Designing a nanobody against an Imm1 family immunity protein

The target is an Imm1 family immunity protein from Pseudonocardiaceae: MSISGSVPISGHEQGGQSLTLDTVADVDQLVALLSEPTTHTATLETSRAAIDAHVQDGRGYLLYSGDEVFGYSIGDETSPAVESEVGFPAGAGLPIEQFRKALVEFVATEGRLPTSVPWRDAADLPAQP

The starting binder is this nanobody, numbered sequentially along its chain: QVQLVESGGGSVQAGGSLRLSCAASGYTSSIKFMGWFRQAPGKEREGVAALRVSIGATYYADSVKGRFTVSLDNAKNTVYLQMNSLKPEDTALYYCAANDGSGFDSDGRLKWNYWGQGTQVTVSA

In silico complex, binder last:
Amino acid sequence: MSISGSVPISGHEQGGQSLTLDTVADVDQLVALLSEPTTHTATLETSRAAIDAHVQDGRGYLLYSGDEVFGYSIGDETSPAVESEVGFPAGAGLPIEQFRKALVEFVATEGRLPTSVPWRDAADLPAQP
Amino acid sequence: QVQLVESGGGSVQAGGSLRLSCAASGYTSSIKFMGWFRQAPGKEREGVAALRVSIGATYYADSVKGRFTVSLDNAKNTVYLQMNSLKPEDTALYYCAANDGSGFDSDGRLKWNYWGQGTQVTVSA
Repeated sequence: MSISGSVPISGHEQGGQSLTLDTVADVDQLVALLSEPTTHTATLETSRAAIDAHVQDGRGYLLYSGDEVFGYSIGDETSPAVESEVGFPAGAGLPIEQFRKALVEFVATEGRLPTSVPWRDAADLPAQP
Repeated sequence: QVQLVESGGGSVQAGGSLRLSCAASGYTSSIKFMGWFRQAPGKEREGVAALRVSIGATYYADSVKGRFTVSLDNAKNTVYLQMNSLKPEDTALYYCAANDGSGFDSDGRLKWNYWGQGTQVTVSA
């Protein structure tokens, strides 16, 4: 099964680019595209899960939405917040290779939570006392 | 600019059920997440459930898992909270909220941009 992706691009005639991701090469193409300064936050979706992916200043930022888990990546604590249409908190920025590995895992597992990065809860839903 | 209106609150005995509704109107195509929050007397507001609109993925506070179900009717732009096996500690003002994909709060959590006025749920022993 393939993953559908959308990448908003400033100045693009269609507002951005659509992708279908099946392979590591597709992820490498996505990461290269996201590293361009005119790109914004990409969304990759399956029928059950989504991941929002953004590259800024050489760091990769992730928001995962899936079964039972809703979280931001935990990366370099000095990484700045990303204030965009999606937005990511300070400290969520991953080294690009770790960001890439997480996306490869998301695509290869057809939308399961990548285990190659740590995650923090995004929904502020209290745990059972 | 999205408007949210909750309904379906009321009083019920412990063990009972209620279904809350949240009708969204305005620029609803911008909504990425819908959520339910509650605030009990003398307590801080807390998250109860959330849903990612595009895929229907759902998330629950541990205290309500297995008892509450959040769902979406896309045709009506309405989110529901089915509350079963209600307990007195579920007594609270329940709020619907929406995120349009813009950002995070000061604690690094998802930013809830739009809020309803709330609907009261009272569960008597």

Every structure and binding outcome described here is predicted by computation, and none is measured.

Trial 1. Q: In the binder's CDR3 loop, R109 forms salt bridges with target D121 and D124, while L110 rests on target F70 and shares a backbone hydrogen bond with target A122. What does R109N+L110F do? A: It is predicted to destabilize the complex, so the starting design remains the template, the best design so far. No reliable binding arrangement emerges. Removing a positive charge beside acidic residues may hurt, as may the bulkier ring, but the two effects cannot be separated.

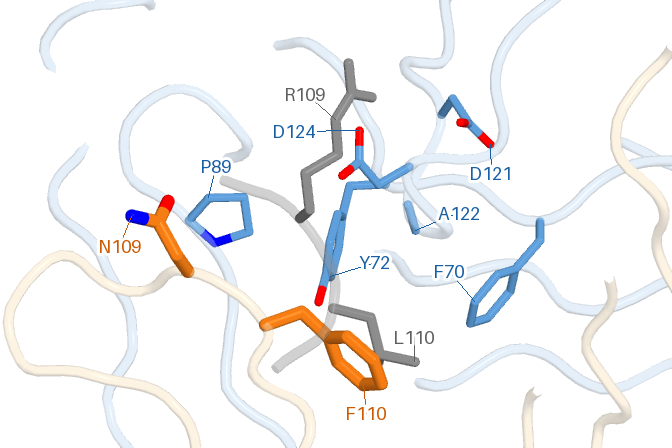
R109N+L110F overlaid on the template's pose near target F70, D121 and D124, with old side chains gray, new ones orange and target residues blue. Throughout, dashed lines are the polar contacts of just the one model drawn; the discussion ignores those that don't recur across predictions.

Trial 2. Q: Binder K32 in CDR1 only grazes target T43 and V86, whereas binder R52 in CDR2 makes a salt bridge with target D52 and a hydrogen bond to target S65. How does K32Q+R52W fare? A: This variant is expected to be a weaker binder and is dropped. Its placement on the target is uncertain. Tryptophan cannot replace arginine's charge pairing, a plausible cause, though K32Q may contribute.

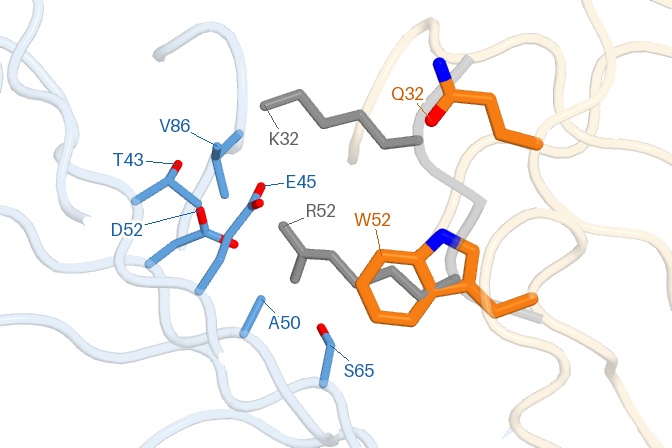
K32Q+R52W with target T43, D52, S65 and V86.

Trial 3. Q: Binder I55 in CDR2 lies against target R48, A49 and S65. Does trimming one carbon with I55V matter? A: Yes, it brings a large predicted gain, and the variant becomes the template. V55 nestles among target E45, R48, A49 and A50. Elsewhere, binder F33 picks up target L63 and S65, and the binder's own A50 reaches target F70. The shorter branched side chain probably lets the neighboring surface seat more closely.

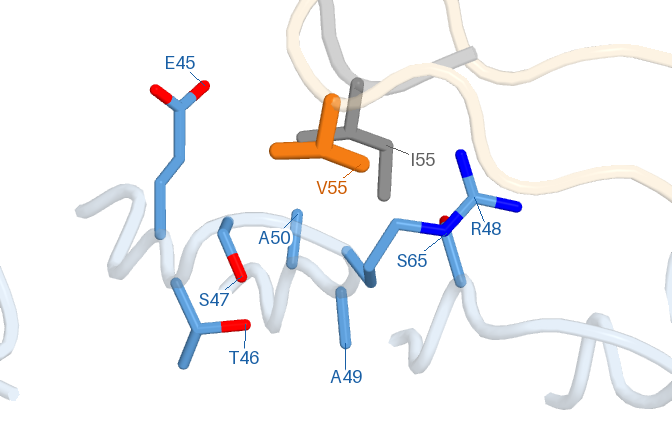
I55V with target E45, R48, A49, A50 and S65.

Trial 4. Q: Binder Y59 in CDR2 touches target E68, F70, A123 and L125 and hydrogen-bonds to target D121. In CDR3, the backbone of binder G108 bonds to target R120. What follows from Y59L+G108S? A: A large predicted loss follows, and the template stands. The binder shifts, with L59 on target F70, A122 and A123, and S108 against target A81 and P89 and bonded to the backbone of target F88. Some packing gained in trial 3 disappears, which may explain the loss, though either swap could drive the shift.

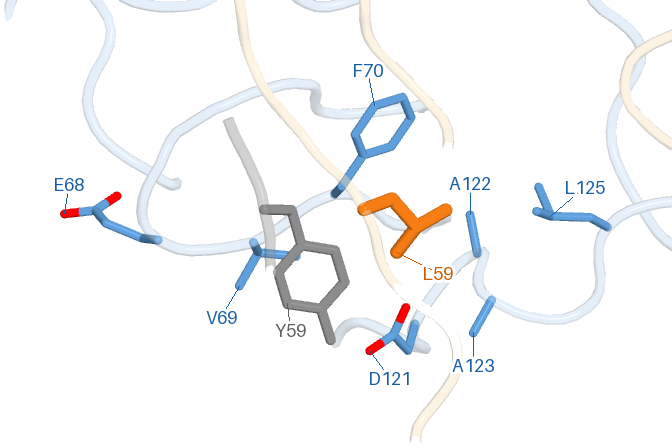
Y59L with target E68, F70, D121, A122 and A123.

Trial 5. Q: What if binder Y59, with its broad contact from target F70 to L125 and its bond to target D121, is changed alone, as Y59N? A: The swap is predicted to be helpful and joins the template. N59 keeps contact with target F70 and L125 but gives up the rest, and binder T58 loses a hydrogen bond to target D67. These contacts do not explain the gain, though they suggest that the tyrosine ring is dispensable.

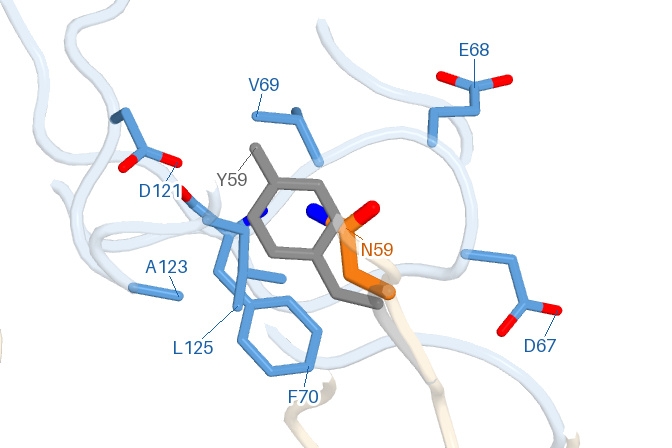
Y59N with target E68, F70, D121 and L125.

Trial 6. Q: Binder A57 in CDR2 sits against target G66, and binder W112 in CDR3 has no lasting contact with the target. What comes of A57R+W112Y? A: The pair is predicted to destabilize the complex greatly and is discarded. R57 forms a salt bridge with target D124 and bonds to the backbone of target G66, while Y112 bonds to the backbone of target D124. However, the binder moves, pulling its F33 off target S65 and its A50 off target F70. The new polar contacts apparently fail to repay the disturbed fit.

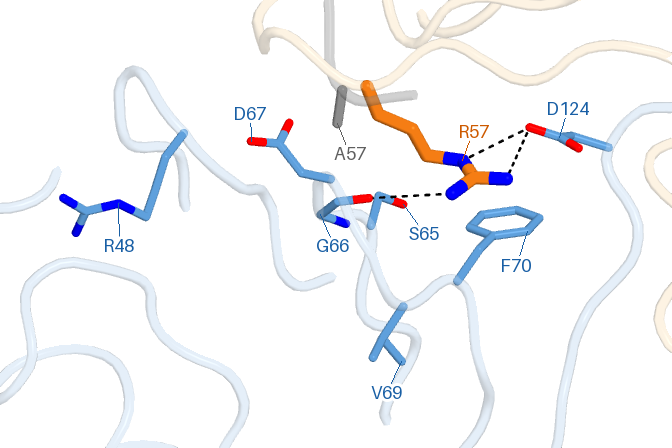
A57R with target G66, F70 and D124.

Trial 7. Q: Binder F33 in CDR1 covers target L63, S65 and F70, and binder R109 pairs with target D124. How does F33L+R109H compare with the template? A: It is expected to be a much weaker binder and is set aside. The prediction cannot place it with confidence. Leucine may cover the largely hydrophobic patch less well than a flat ring, and a mostly neutral histidine is a poor salt-bridge partner; either could matter.

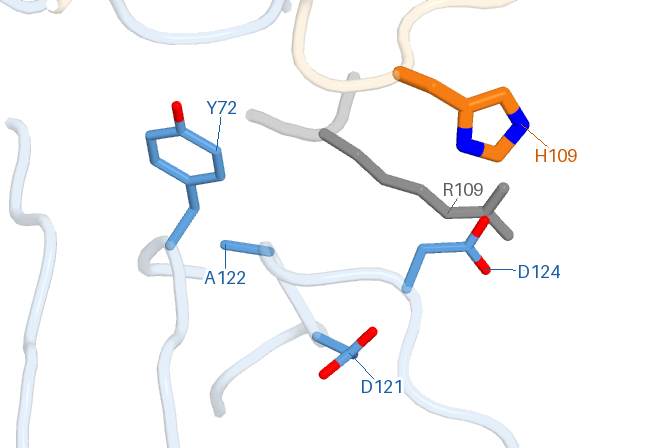
R109H overlaid on the template's pose near target Y72, D121, A122 and D124.

Trial 8. Q: Binder L51 in CDR2 just brushes target F70. What is the effect of its isomer, in L51I? A: The swap is predicted to be harmless but no real help, so the template keeps leucine. I51 brushes target F70 just as lightly, and so marginal a contact probably cares little where the side chain branches.

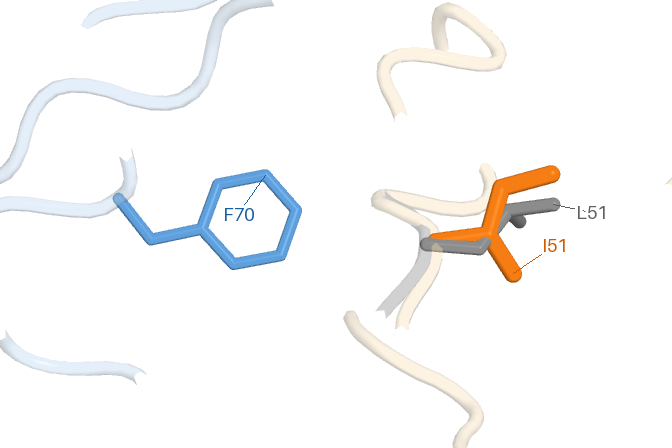
L51I with target F70.

Trial 9. Q: Binder G103 in CDR3 shares a backbone hydrogen bond with target V86. What happens when G103K adds a long, charged side chain? A: The result is a large predicted loss, and glycine stays. K103 lacks that bond and only skims target Y72, E85 and G87, while binder D62 loses its packing against target Q128. Glycine's small size and flexibility likely let the two backbones meet here.

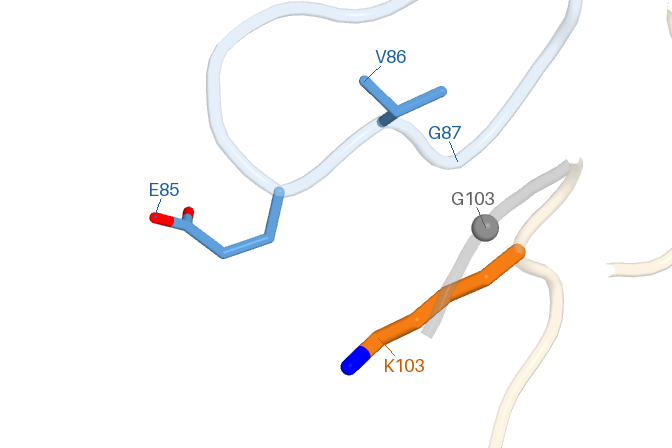
G103K with target E85, V86 and G87.

Trial 10. Q: Binder A57 has only a methyl side chain where it meets target G66. What does A57L do on its own? A: It is predicted to be very harmful, leaving the template unchanged. There is no trustworthy pose from which to read contacts. Taken with trial 6, this suggests that the spot has little room for a large side chain, whether charged or hydrophobic.

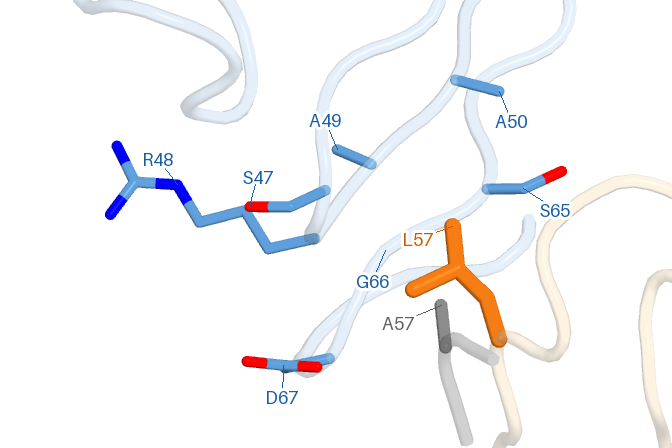
A57L with target R48, S65, G66 and D67.

Trial 11. Q: Binder V55 contacts target E45, R48, A49 and A50, and binder G101 in CDR3 bonds backbone to backbone with target V86. Where does V55A+G101Y lead? A: It leads to a predicted loss, and neither swap is kept. A55 reaches only target A49, while Y101 loses the backbone bond and hardly meets target E85. Alanine may be too small for a space that suits valine better than isoleucine, although the tyrosine could share the blame.

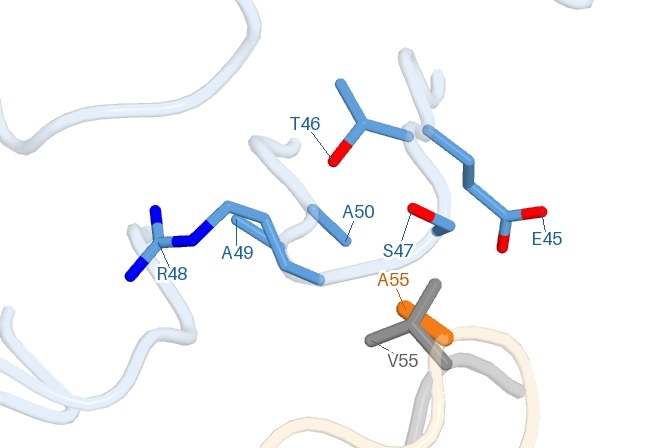
V55A with target E45, R48, A49 and A50.

Trial 12. Q: Binder F104 in CDR3 lies across target A81, G87, F88 and P89, and binder L110 holds target A122 through packing and a backbone bond. How does F104T+L110I turn out? A: A much weaker binder is expected, so the template holds. In a shifted pose, T104 bonds to the backbone of target S84 and touches target V86 and G87, while I110 lets go of target A122. A small polar residue may suit the patch around target F88 and P89 poorly, or branching near the backbone at binder position 110 may disturb the loop.

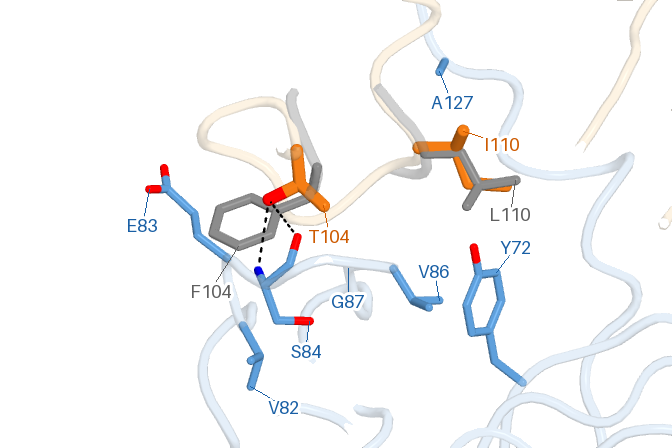
F104T+L110I, with the old binder overlaid on the new pose, near target Y72, S84, V86 and G87.

Trial 13. Q: Binder K32 now makes no steady contact, and binder F104 still spans target A81, G87, F88 and P89. What about K32I+F104L? A: The pair is predicted to stabilize the complex, and both swaps enter the template. I32 leans on target V86, and L104 retains target G87, F88 and P89. Binder T58 regains its bond to target D67, although binder G101 and S102 lose their backbone bonds to target V86 and E85. Adding one hydrophobic contact while preserving most of another is a likely reason, but neither swap can be credited alone.

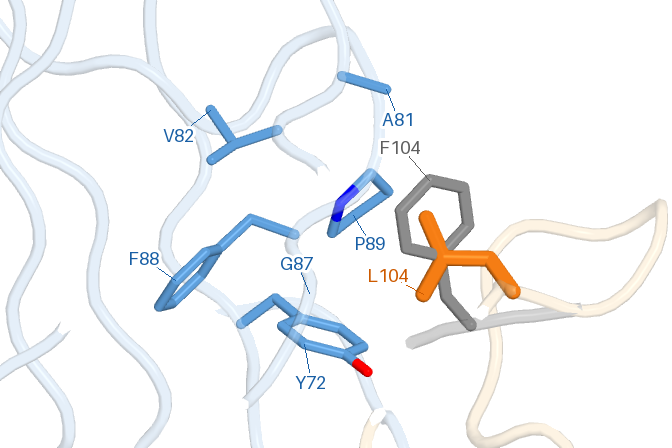
F104L with target A81, G87, F88 and P89.

Trial 14. Q: In CDR2, binder S54 hydrogen-bonds to target E45, and binder A57 still abuts target G66. What does S54K+A57L bring? A: It brings a large predicted loss and is not carried forward. No dependable pose shows whether lysine reaches the target's glutamate. Since A57L is predicted to be very harmful alone in trial 10, it may account for this result, leaving the effect of S54K unknown.

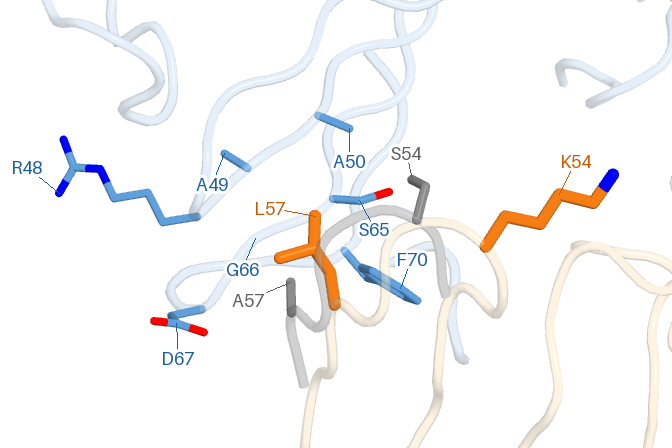
S54K+A57L with target R48, A49, S65 and G66.

Trial 15. Q: Binder G101 lightly touches the target loop from S84 to G87, and binder G108 has glancing contact with target Y72, P89 and R120. How does the complex respond to G101V+G108D? A: The swaps are predicted to be strongly harmful, and both glycines stay. V101 only grazes target E85, and D108 meets target P89, while binder T58 and N59 lose contacts with target D67 and E68. CDR3 may need one or both glycines to adopt a shape compatible with the rest of the interface.

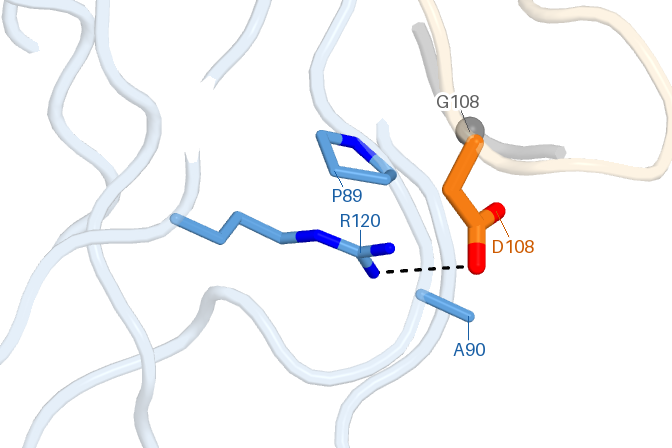
G108D with target P89, A90 and R120.

Trial 16. Q: Binder N59 touches target E68, F70 and L125, while binder R109 pairs with target D124 but sits near the like-charged target R120. What does N59Q+R109E do? A: It is predicted to destabilize the complex, and the template is retained. Q59 keeps the same partners, and binder T58 loses a bond to target D67. E109 forms a salt bridge with target R120 but now lies beside the negative target D124. The reversal thus trades one repulsion for another, perhaps unfavorably, though the longer glutamine may also play a part.

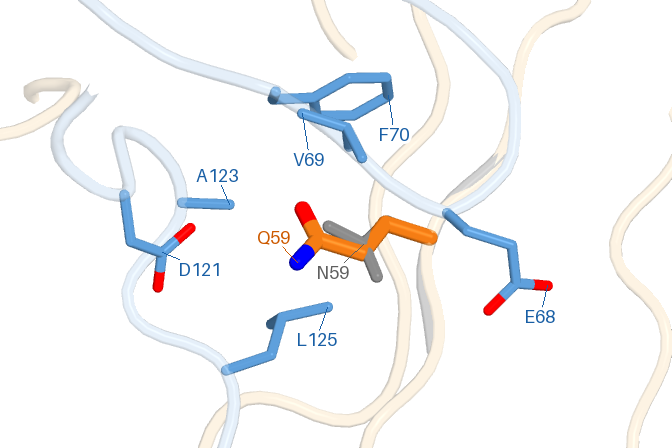
N59Q with target E68, F70 and L125.

The best design overall comes from trial 13 and carries K32I+I55V+Y59N+F104L. It has a confidently modelled interface and is expected to be a much stronger binder than the starting design.

Its sequence is: QVQLVESGGGSVQAGGSLRLSCAASGYTSSIIFMGWFRQAPGKEREGVAALRVSVGATNYADSVKGRFTVSLDNAKNTVYLQMNSLKPEDTALYYCAANDGSGLDSDGRLKWNYWGQGTQVTVSA

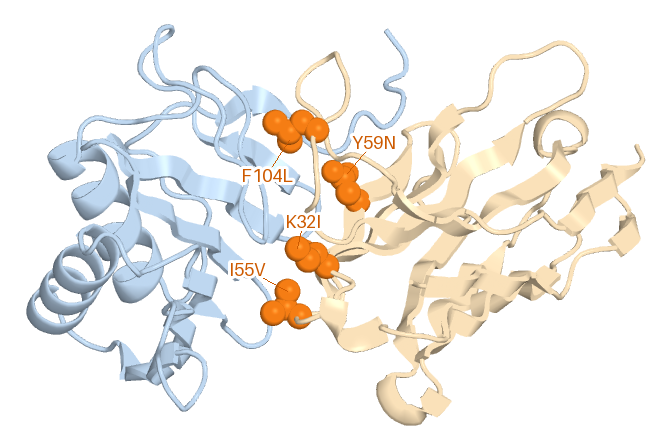
The whole final complex, with the target pale blue, the binder pale orange and the side chains of K32I+I55V+Y59N+F104L as orange spheres.

Against this target, the predictions favor a compact, closely fitting CDR2. The clearest preferences, each resting on a single swap, are valine at binder position 55 against target E45 and R48 to A50, alanine at 57 against target G66, and asparagine over tyrosine at 59 beside target F70 and L125. The favored design also has hydrophobic contacts from binder F33 to target L63 and F70, binder I32 to target V86, and binder L104 to target F88 and P89, with binder L110 holding target A122. Its polar links include binder R52 to target D52, binder S54 to target E45, and binder R109 to target D124. Support for these hydrophobic and polar positions comes from paired swaps, so their individual roles are less certain.

The predictions disfavor bulk at binder position 57 and lysine in place of binder G103. More tentatively, they argue against replacing binder G101 or G108, shrinking position 55 to alanine, making 104 small and polar, or giving up the ring at 33 or the arginines at 52 and 109. They also favor preserving the overall fit over adding a hydrogen bond or salt bridge that comes with a shift of the whole binder.